Reading a nanobody's interface with a Nudix hydrolase

The starting design is a 126-residue nanobody that rests all three of its CDR loops against the target, a Nudix hydrolase domain-containing protein from Microscillaceae. Every structure and binding effect here comes from computation, and none from laboratory measurement.

The target sequence: MPPNFRLKAFCLLLRDNQMLLSKHFDKNRNDYFVRPLGGTVEFQERSEDTLRREINEEIGAEIIEPQLVTVMEDIFDYRGEPYHDVVFLYHAKFADASWYQKDDIVCTEMDGAVFPTYWLSLEEIKENGYRLVPDGLEAVLKNTLLS

The starting nanobody: QVQLVESGGGLVQAGDSLRLSCAASGRSPDIVASAWFRQAPGKEREFVAAIQYLDEATYYADSVRGRFTISKDNAKNTVNLRMNSLKSEDTAIYYCAARTTLLPGDLSSPSAYDYWGQGTQVTVSS

Predicted structure:
């Protein structure tokens, strides 16, 4: 099996001190990780368009005003397979403000897999023992917010 | 769009305390940081304090550190500035500002903020 190179687009959606994150279980590490919504950039697709498509497919929402925050690399093993992701990290807003009032939003991926999503603060992530991914995301957030 | 309205200004004596409040309306969950700036007559607008929403980190100009406190009230959707031990040098119009982007920026710079209130006058008599 060839190595997995992927271009990913992830969307930071923020509510006060919370981020909208999907929750996943890693069987090999025996832990939970949380990540922003988004997905794989398809061939000939711009990462901004990936972001709009994935958010709509996963939760049925429309986003506006996407802004590229940074590009990250994420090199990891998952379920016995090596990955090398280039992540386009965006900040965007919901077009429909009612989404900011929703809790326990369900994320549905293309293959029908369903994941819970939560509005989580950095403190709540640590209190629950969740791993925030991609690795380095917390540092990016703190550096982006510094004066 | 975001609309910001300041309140709580007025005339006070040196040594007094005052509390300013900034109410945000519209799409306020989009705000990622808020700040207070002030402008005395004939001077440029200067940074007073800022708060980043995600990590709740606070920042202060040296001239107000230890005397002023910025805070966020999520229930009321307001950002407040508690001003203690006021001095005549604190006399200014105080402006609330809001930032809605995560792009890198200097939070002490007016250019970091997308929305501004109309200001409220604070006058400290000696």
């Amino acid at each position: 099996m060839p190595p997995n190179f992927r271009l990913k687009a992830f969307c930071l959606l923020l509510r006060d001190n919370q981020m909208l994150l999907s929750k996943h279980f890693d069987k090999n590490r025996n832990d939970y990780f949380v990540r922003p919504l988004g997905g794989t950039v398809e061939f000939q697709e711009r990462s901004e368009d990936t972001l709009r498509r994935e958010i709509n497919e996963e939760i049925g929402a429309e986003i506006i005003e996407p802004q590229l925050v940074t590009v990250m690399e994420d090199i990891f093993d998952y379920r016995g397979e090596p990955y090398h992701d280039v992540v386009f990290l965006y900040h965007a807003k919901f077009a429909d403000a009612s989404w900011y009032q929703k809790d326990d939003i369900v994320c549905t991926e293309m293959d029908g897999a369903v994941f819970p999503t939560y509005w989580l603060s950095l403190e709540e992530i640590k209190e629950n023992g969740y791993r925030l991914v991609p690795d380095g995301l917390e540092a990016v957030l703190k550096n982006t917010l510094l004066s | 769009q975001v609309q910001l309205v300041e309140s709580g200004g007025g005339l006070v004596q040196a040594g007094d305390s005052l509390r300013l409040s900034c109410a945000a309306s519209g799409r306020s969950p989009d705000i990622v940081a808020s700040a207070w700036f002030r402008q005395a007559p004939g001077k440029e607008r200067e940074f007073v304090a800022a708060i980043q929403y995600l990590d709740e980190a606070t920042y202060y100009a040296d001239s107000v550190r230890g005397r002023f406190t910025i805070s966020k009230d999520n229930a009321k959707n307001t950002v407040n500035l508690r001003m203690n031990s006021l001095k005549s040098e604190d006399t200014a119009i105080y402006y609330c500002a809001a930032r809605t982007t995560l792009l890198p920026g200097d939070l002490s710079s007016p250019s970091a903020y997308d929305y501004w209130g109309q200001g409220t006058q604070v006058t400290v008599s000696s």

Residues are numbered sequentially along each chain, not by an antibody scheme. In CDR1, Pro29 and Asp30 meet the target's Tyr100 and Lys93. In CDR2, Tyr53 lies against the target's Asp16, which also forms a salt bridge with framework Lys72, while Leu54 touches the target's Asn17, Leu141 and Leu145. In CDR3, Leu102 nestles against the target's Leu14, His91 and Leu145. Each variant is built on the running best and compared with it, beginning with this design.

Which way does affinity move with p.Tyr53Pro+p.Leu107Met? Downward, by prediction. Beforehand, Tyr53 leans on the target's Asp16, and Leu107 in CDR3 only grazes its Leu145. The variant cannot be placed reliably on the target, so its contacts are unknown. Proline may distort CDR2, but neither substitution can be blamed individually.

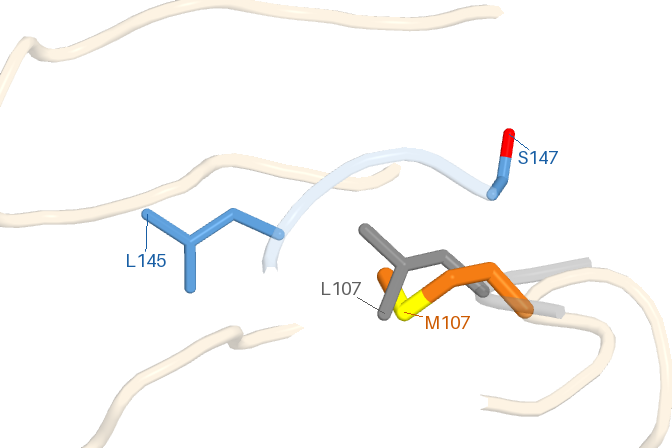
The binder's p.Leu107Met, laid onto the earlier pose near target Leu145 and Ser147, with the old side chain gray, the new one orange and target residues blue. Each close-up shows one of several predicted models, with close polar atoms joined by dashes; the description keeps to bonds found in a majority of the models.

Is p.Pro29Phe+p.Leu103Arg likely to strengthen binding? Yes, greatly, in the model. Phe29 keeps proline's contact with the target's Tyr100 and adds Ala97, as a broad ring on a helix surface might. In CDR3, Arg103 skims the target's Thr144, where leucine brushed several residues. The binder's Arg27 also gains a hydrogen bond to the backbone of the target's Ala95. Phenylalanine looks the likelier contributor, though the pair is not separated. Both substitutions enter the running best.

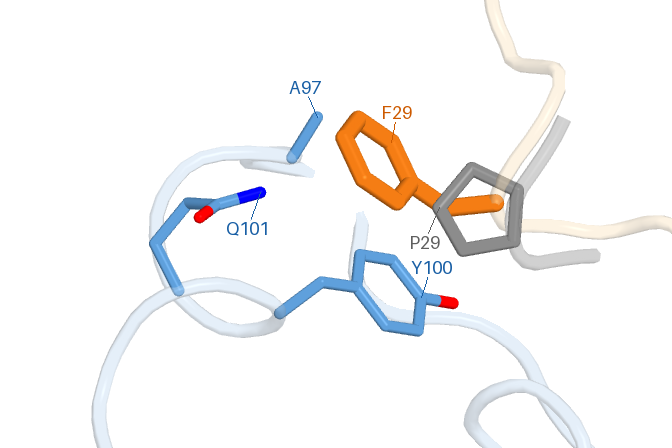
The binder's p.Pro29Phe with target Ala97, Tyr100 and Gln101.

Would p.Asp106Pro hurt how this binder sticks? Yes, it is predicted to hurt badly. Asp106 in CDR3 hardly reaches the target's Ser147, and proline makes no lasting contact. Yet the pose shifts, and the binder's Gln52 loses its hydrogen bond to the backbone of the target's Leu145. Proline's constrained backbone may reshape the loop.

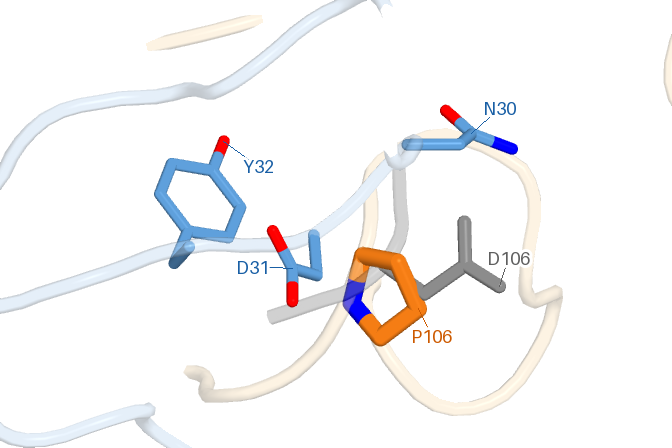
The binder's p.Asp106Pro, with the old binder laid onto the new pose, beside target Asn30, Asp31 and Tyr32.

Is binding worse or better with p.Arg103Val? Better, as modelled. Where the long, charged arginine only skims the target's Thr144, compact valine settles against its Gln67, on a strand. The binder's Phe29 also picks up the target's Arg15 and Asp16, although Gln52 loses its backbone hydrogen bond. Valine plausibly fits this spot more snugly, and it stays in the running best.

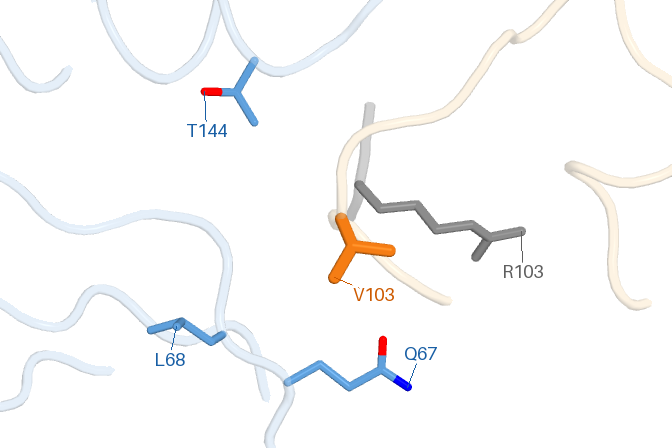
The binder's p.Arg103Val with target Gln67, Leu68 and Thr144.

In which direction does p.Tyr53His send affinity? Steeply down, the prediction says. Tyrosine lies against the target's Asp16, while the smaller, more polar histidine scarcely meets Asp16 or Asn17. The binder's Phe29 slips off the target's Arg15 and Asp16, and its Glu56 loses a hydrogen bond to the target's Asn17. The disturbance seems to spread across two binder loops.

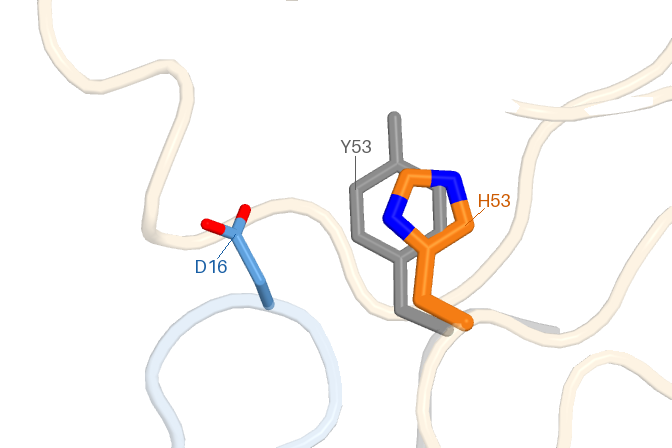
The binder's p.Tyr53His with target Asp16.

Should we expect p.Phe29Tyr+p.Tyr53Trp to tighten binding? No, it probably weakens it. Tyr29 still meets the target's Arg15, Asp16 and Tyr100, and Trp53 still rests on its Asp16. Contact with the target's Asn17 passes from the binder's Glu56 to Leu54. These small differences do not explain the decline or show which enlarged ring is responsible.

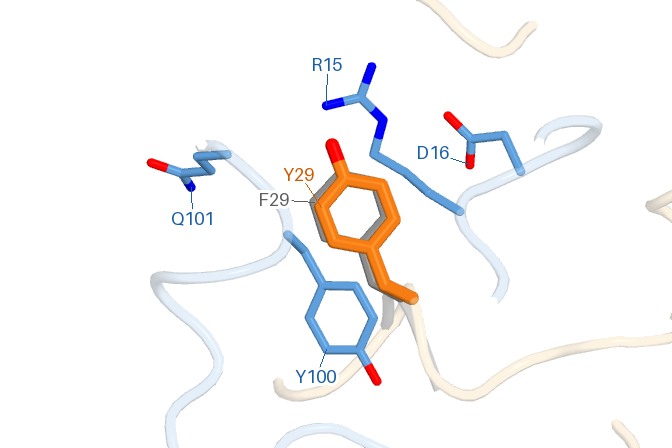
The binder's p.Phe29Tyr with target Arg15, Asp16, Tyr100 and Gln101.

Would p.Leu54Gly harm the binder's grip? Yes, severely, by prediction. In the running best, Leu54 fits against the target's Leu14, Met19 and Leu141, a hydrophobic patch spanning strands and a helix. With glycine, no dependable pose emerges. Removing the side chain presumably leaves that patch unfilled and loosens CDR2.

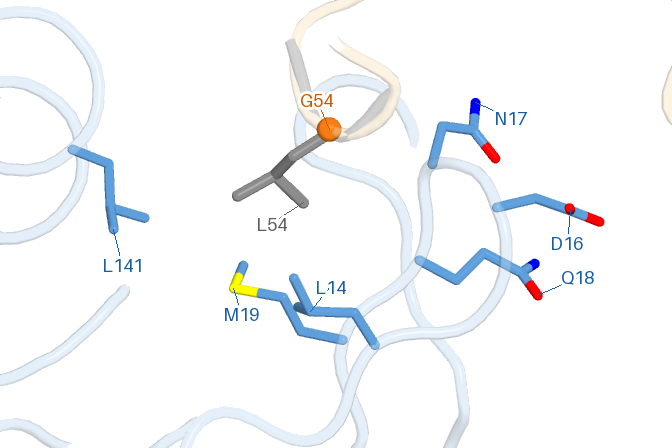
The binder's p.Leu54Gly, laid onto the earlier pose among target Leu14, Asp16, Asn17, Gln18, Met19 and Leu141.

Is binding better or worse with p.Arg27Met? Much worse, as computed. Arg27 in CDR1 hydrogen-bonds to the backbone of the target's Phe94 and Ala95. Methionine cannot donate such bonds and lies against the target's Ala97 instead. The binder's Asp30 also loses its bond to the target's Tyr100, suggesting that arginine helps hold CDR1 in place.

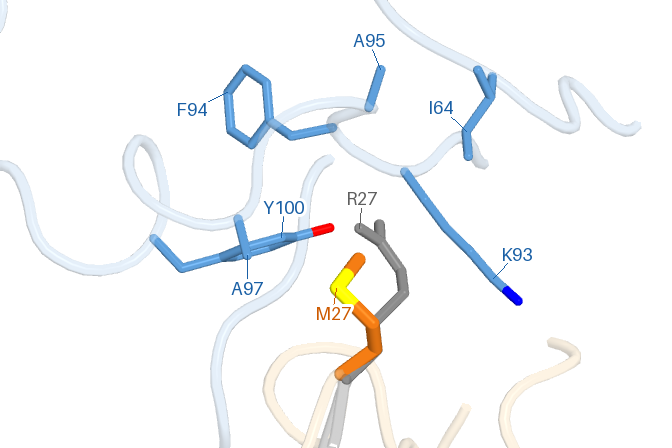
The binder's p.Arg27Met with target Ile64, Lys93, Phe94, Ala95, Ala97 and Tyr100.

Where does affinity go with p.Val32Asn? Sharply downward, in the model. At this CDR1 position, both residues merely brush the target's Leu14 and His91, so direct contacts explain little. The binder's Phe29, however, leaves the target's Arg15 and Asp16. Valine may support the loop's shape in a way that polar asparagine cannot.

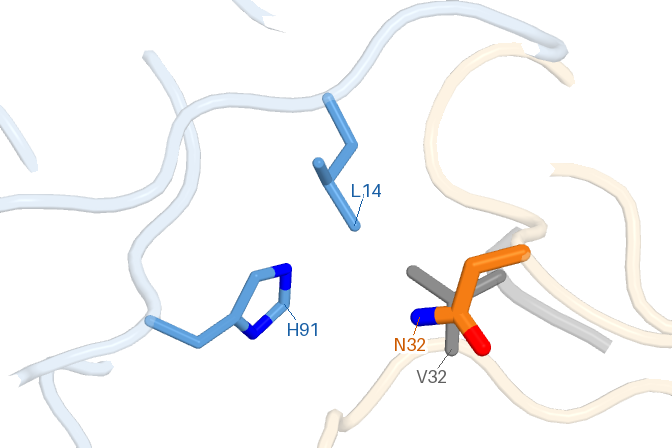
The binder's p.Val32Asn with target Leu14 and His91.

Is p.Tyr59Phe likely to improve binding? No, it is expected to weaken it. Tyr59 in CDR2 lightly touches the target's Leu145 and Ser147, while phenylalanine, lacking the hydroxyl, sits against its Leu146. The binder's Gln52 gains a bond to that leucine's backbone, and Phe29 loses the target's Asp16. The contacts offer no clear reason for the decline.

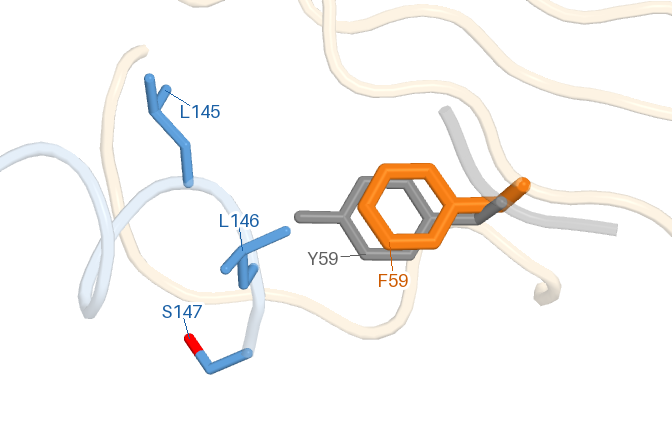
The binder's p.Tyr59Phe with target Leu145, Leu146 and Ser147.

Would p.Asp55Phe hurt adhesion to the target? No, it should help, according to the prediction. Asp55 in CDR2 hardly engages the target's Leu122 and Lys142. Phenylalanine lies against both, plus Leu141 and Leu146. Covering these leucines and lysine's hydrocarbon stem probably suits a ring better than a carboxylate. The gain comes even though the binder's Leu54 gives up the target's Leu141 and Glu56 ends up near the target's like-charged Glu123. Phe55 joins the running best.

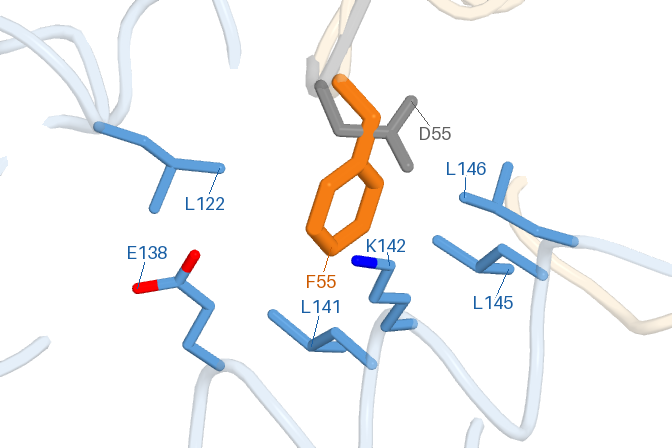
The binder's p.Asp55Phe with target Leu122, Glu138, Leu141, Lys142, Leu145 and Leu146.

Is binding worse or better with p.Leu54Ile+p.Thr100Asn? Worse, by computation. Isoleucine keeps the target's Leu122 but trades its Met19 for Leu14. In CDR3, Asn100 keeps the backbone hydrogen bond to the target's Lys93 but loses the one made by threonine's side chain. The altered branching, the missing bond or both could be responsible.

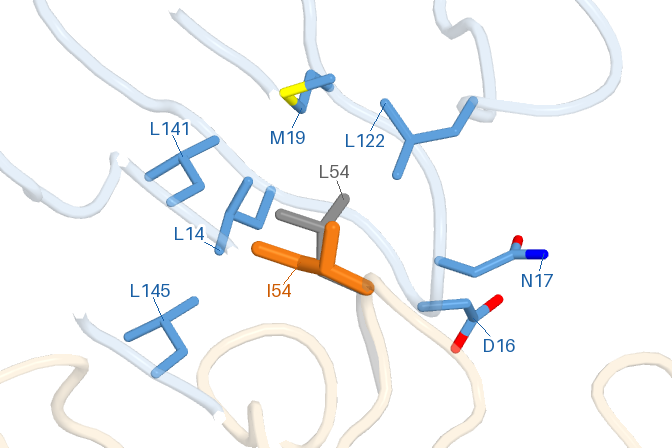
The binder's p.Leu54Ile with target Leu14, Asp16, Asn17, Met19, Leu122, Leu141 and Leu145.

Which way does p.Phe29Asp move affinity? Downward, as predicted. Phenylalanine contacts the target's Arg15 and Tyr100. Aspartate keeps Tyr100 and adds a hydrogen bond to the target's Gln101, but lets go of Arg15 despite their opposite charges. An exposed hydrogen bond competes with water, and apparently does not repay the loss of the ring.

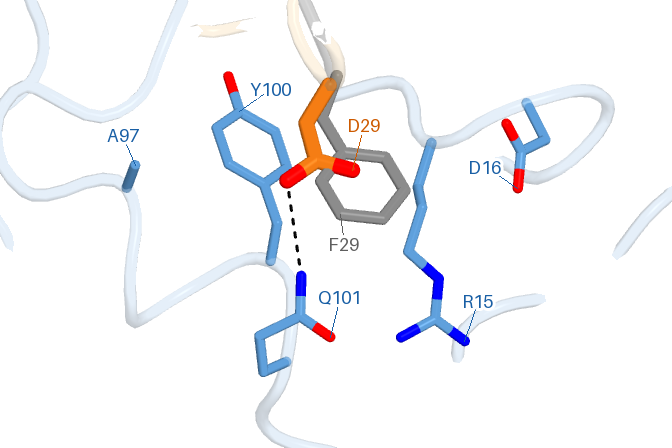
The binder's p.Phe29Asp with target Arg15, Asp16, Ala97, Tyr100 and Gln101.

Is stronger binding likely with p.Asp30Asn+p.Leu102Asn? No, the forecast is far weaker binding. Asp30 rests on the target's Lys93 and hydrogen-bonds to its Tyr100. Leu102 lies against the target's Leu14, His91 and Leu145, with a backbone bond to His91. The variant has no trustworthy pose. It removes a charge beside lysine and puts an amide into a largely nonpolar site, and either could be costly.

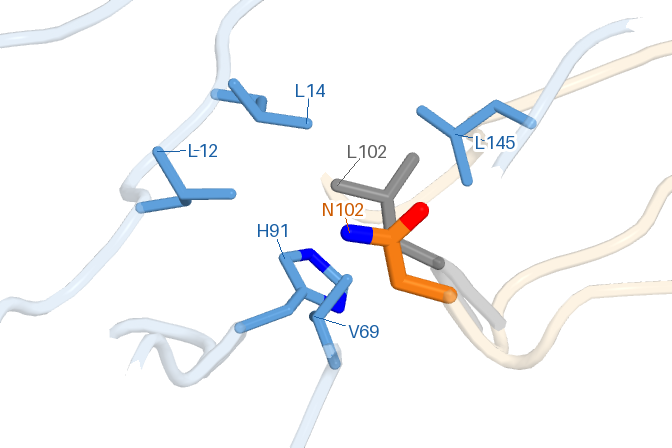
The binder's p.Leu102Asn, laid onto the earlier pose among target Leu12, Leu14, Val69, His91 and Leu145.

Would p.Leu54Ala+p.Ala57Thr damage binding? Yes, heavily, in the model. Leucine fits against the target's Met19 and Leu122, whereas alanine only grazes Asp16, Asn17 and Leu122. Thr57 keeps alanine's contact with the target's Leu146, but the binder's Gln52 and Phe55 lose theirs. Shrinking residue 54 is the natural suspect, given the glycine variant, although threonine may contribute.

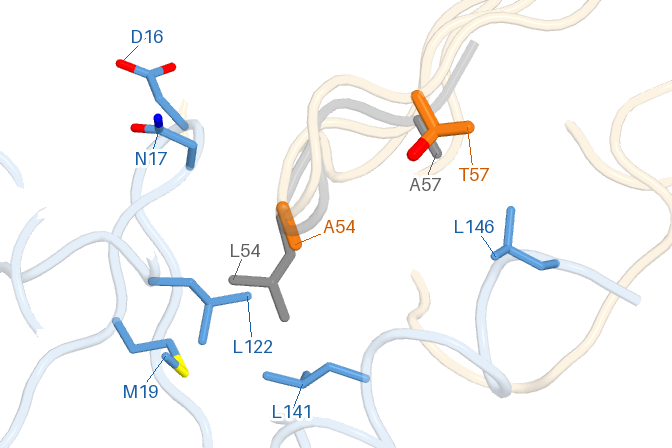
The binder's p.Leu54Ala and p.Ala57Thr with target Asp16, Asn17, Met19, Leu122, Leu141 and Leu146.

Is binding better or worse with p.Tyr53Gly? Worse, by prediction. Without the ring, residue 53 only skims the target's Asp16 and Asn17, and the binder's Glu56 again loses its bond to Asn17. Tyrosine may both cover this target loop and steady its own neighbours. Size cannot be the whole story, since histidine produced a steeper drop in an earlier running best.

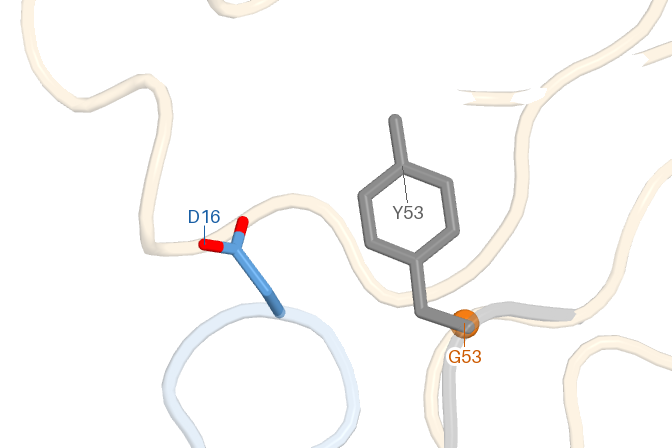
The binder's p.Tyr53Gly with target Asp16.

Where does p.Glu56Leu+p.Val103Gly take affinity? Nowhere much; it is predicted to stay about level. Leu56 still touches the target's Asn17, giving up a hydrogen bond but also shedding the unfavorable charge near the target's Glu123. Valine by now only brushes the target's Gln67, Leu68 and Leu145, and glycine is similarly marginal beside Thr144 and Leu145. The effects may be small or may cancel, and the running best stands.

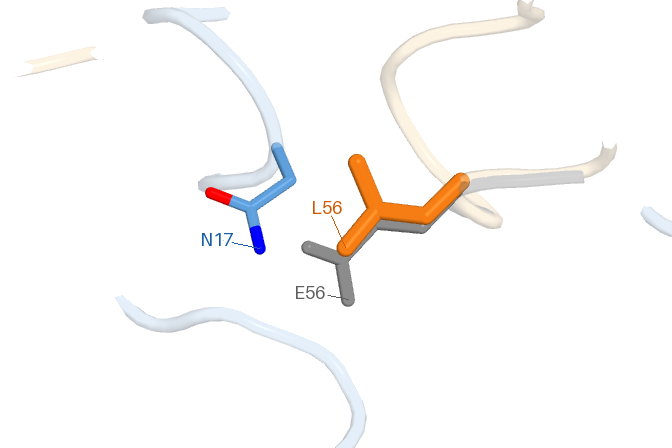
The binder's p.Glu56Leu with target Asn17.

The best design overall carries p.Pro29Phe+p.Asp55Phe+p.Leu103Val relative to the start. It has a confidently modelled interface and is predicted to bind far better than the starting nanobody.

Its sequence: QVQLVESGGGLVQAGDSLRLSCAASGRSFDIVASAWFRQAPGKEREFVAAIQYLFEATYYADSVRGRFTISKDNAKNTVNLRMNSLKSEDTAIYYCAARTTLVPGDLSSPSAYDYWGQGTQVTVSS

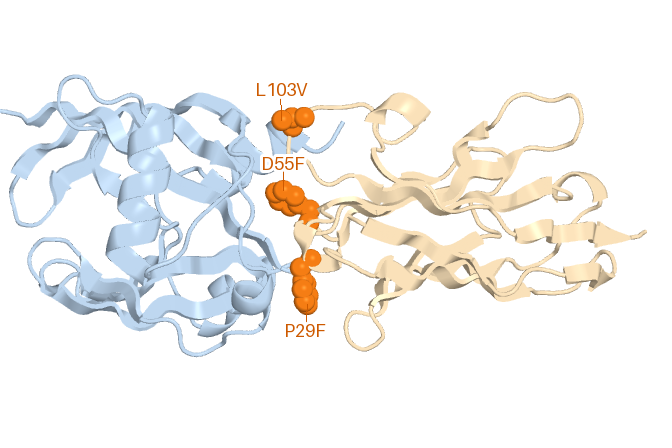
The whole final complex, with the target pale blue, the binder pale orange and side chains that differ from the start as orange spheres.

So what does this target want from a binder? The predictions favor hydrophobic bulk in CDR2: Leu54 against the target's Met19 and Leu122, and Phe55 across its Leu122, Leu141, Lys142 and Leu146. Beside them, they prefer Tyr53 over the target's Asp16. In CDR1 they favor Phe29 against the target's Arg15 and Tyr100, with Arg27 donating hydrogen bonds to the backbone of its Phe94 and Ala95. At binder position 103, valine is preferred to arginine.

The modelled interface also rests on Leu102 against the target's Leu14, His91 and Leu145, and on Asp30 and Thr100 around its Lys93, though these binder residues change only in paired substitutions. The predictions argue against shrinking binder residues 53 or 54, removing the hydroxyl of Tyr59, and placing aspartate at 29, asparagine at 32 or proline at 106. Those last two positions hardly touch the target, so light contact is no guarantee that a residue is free to change.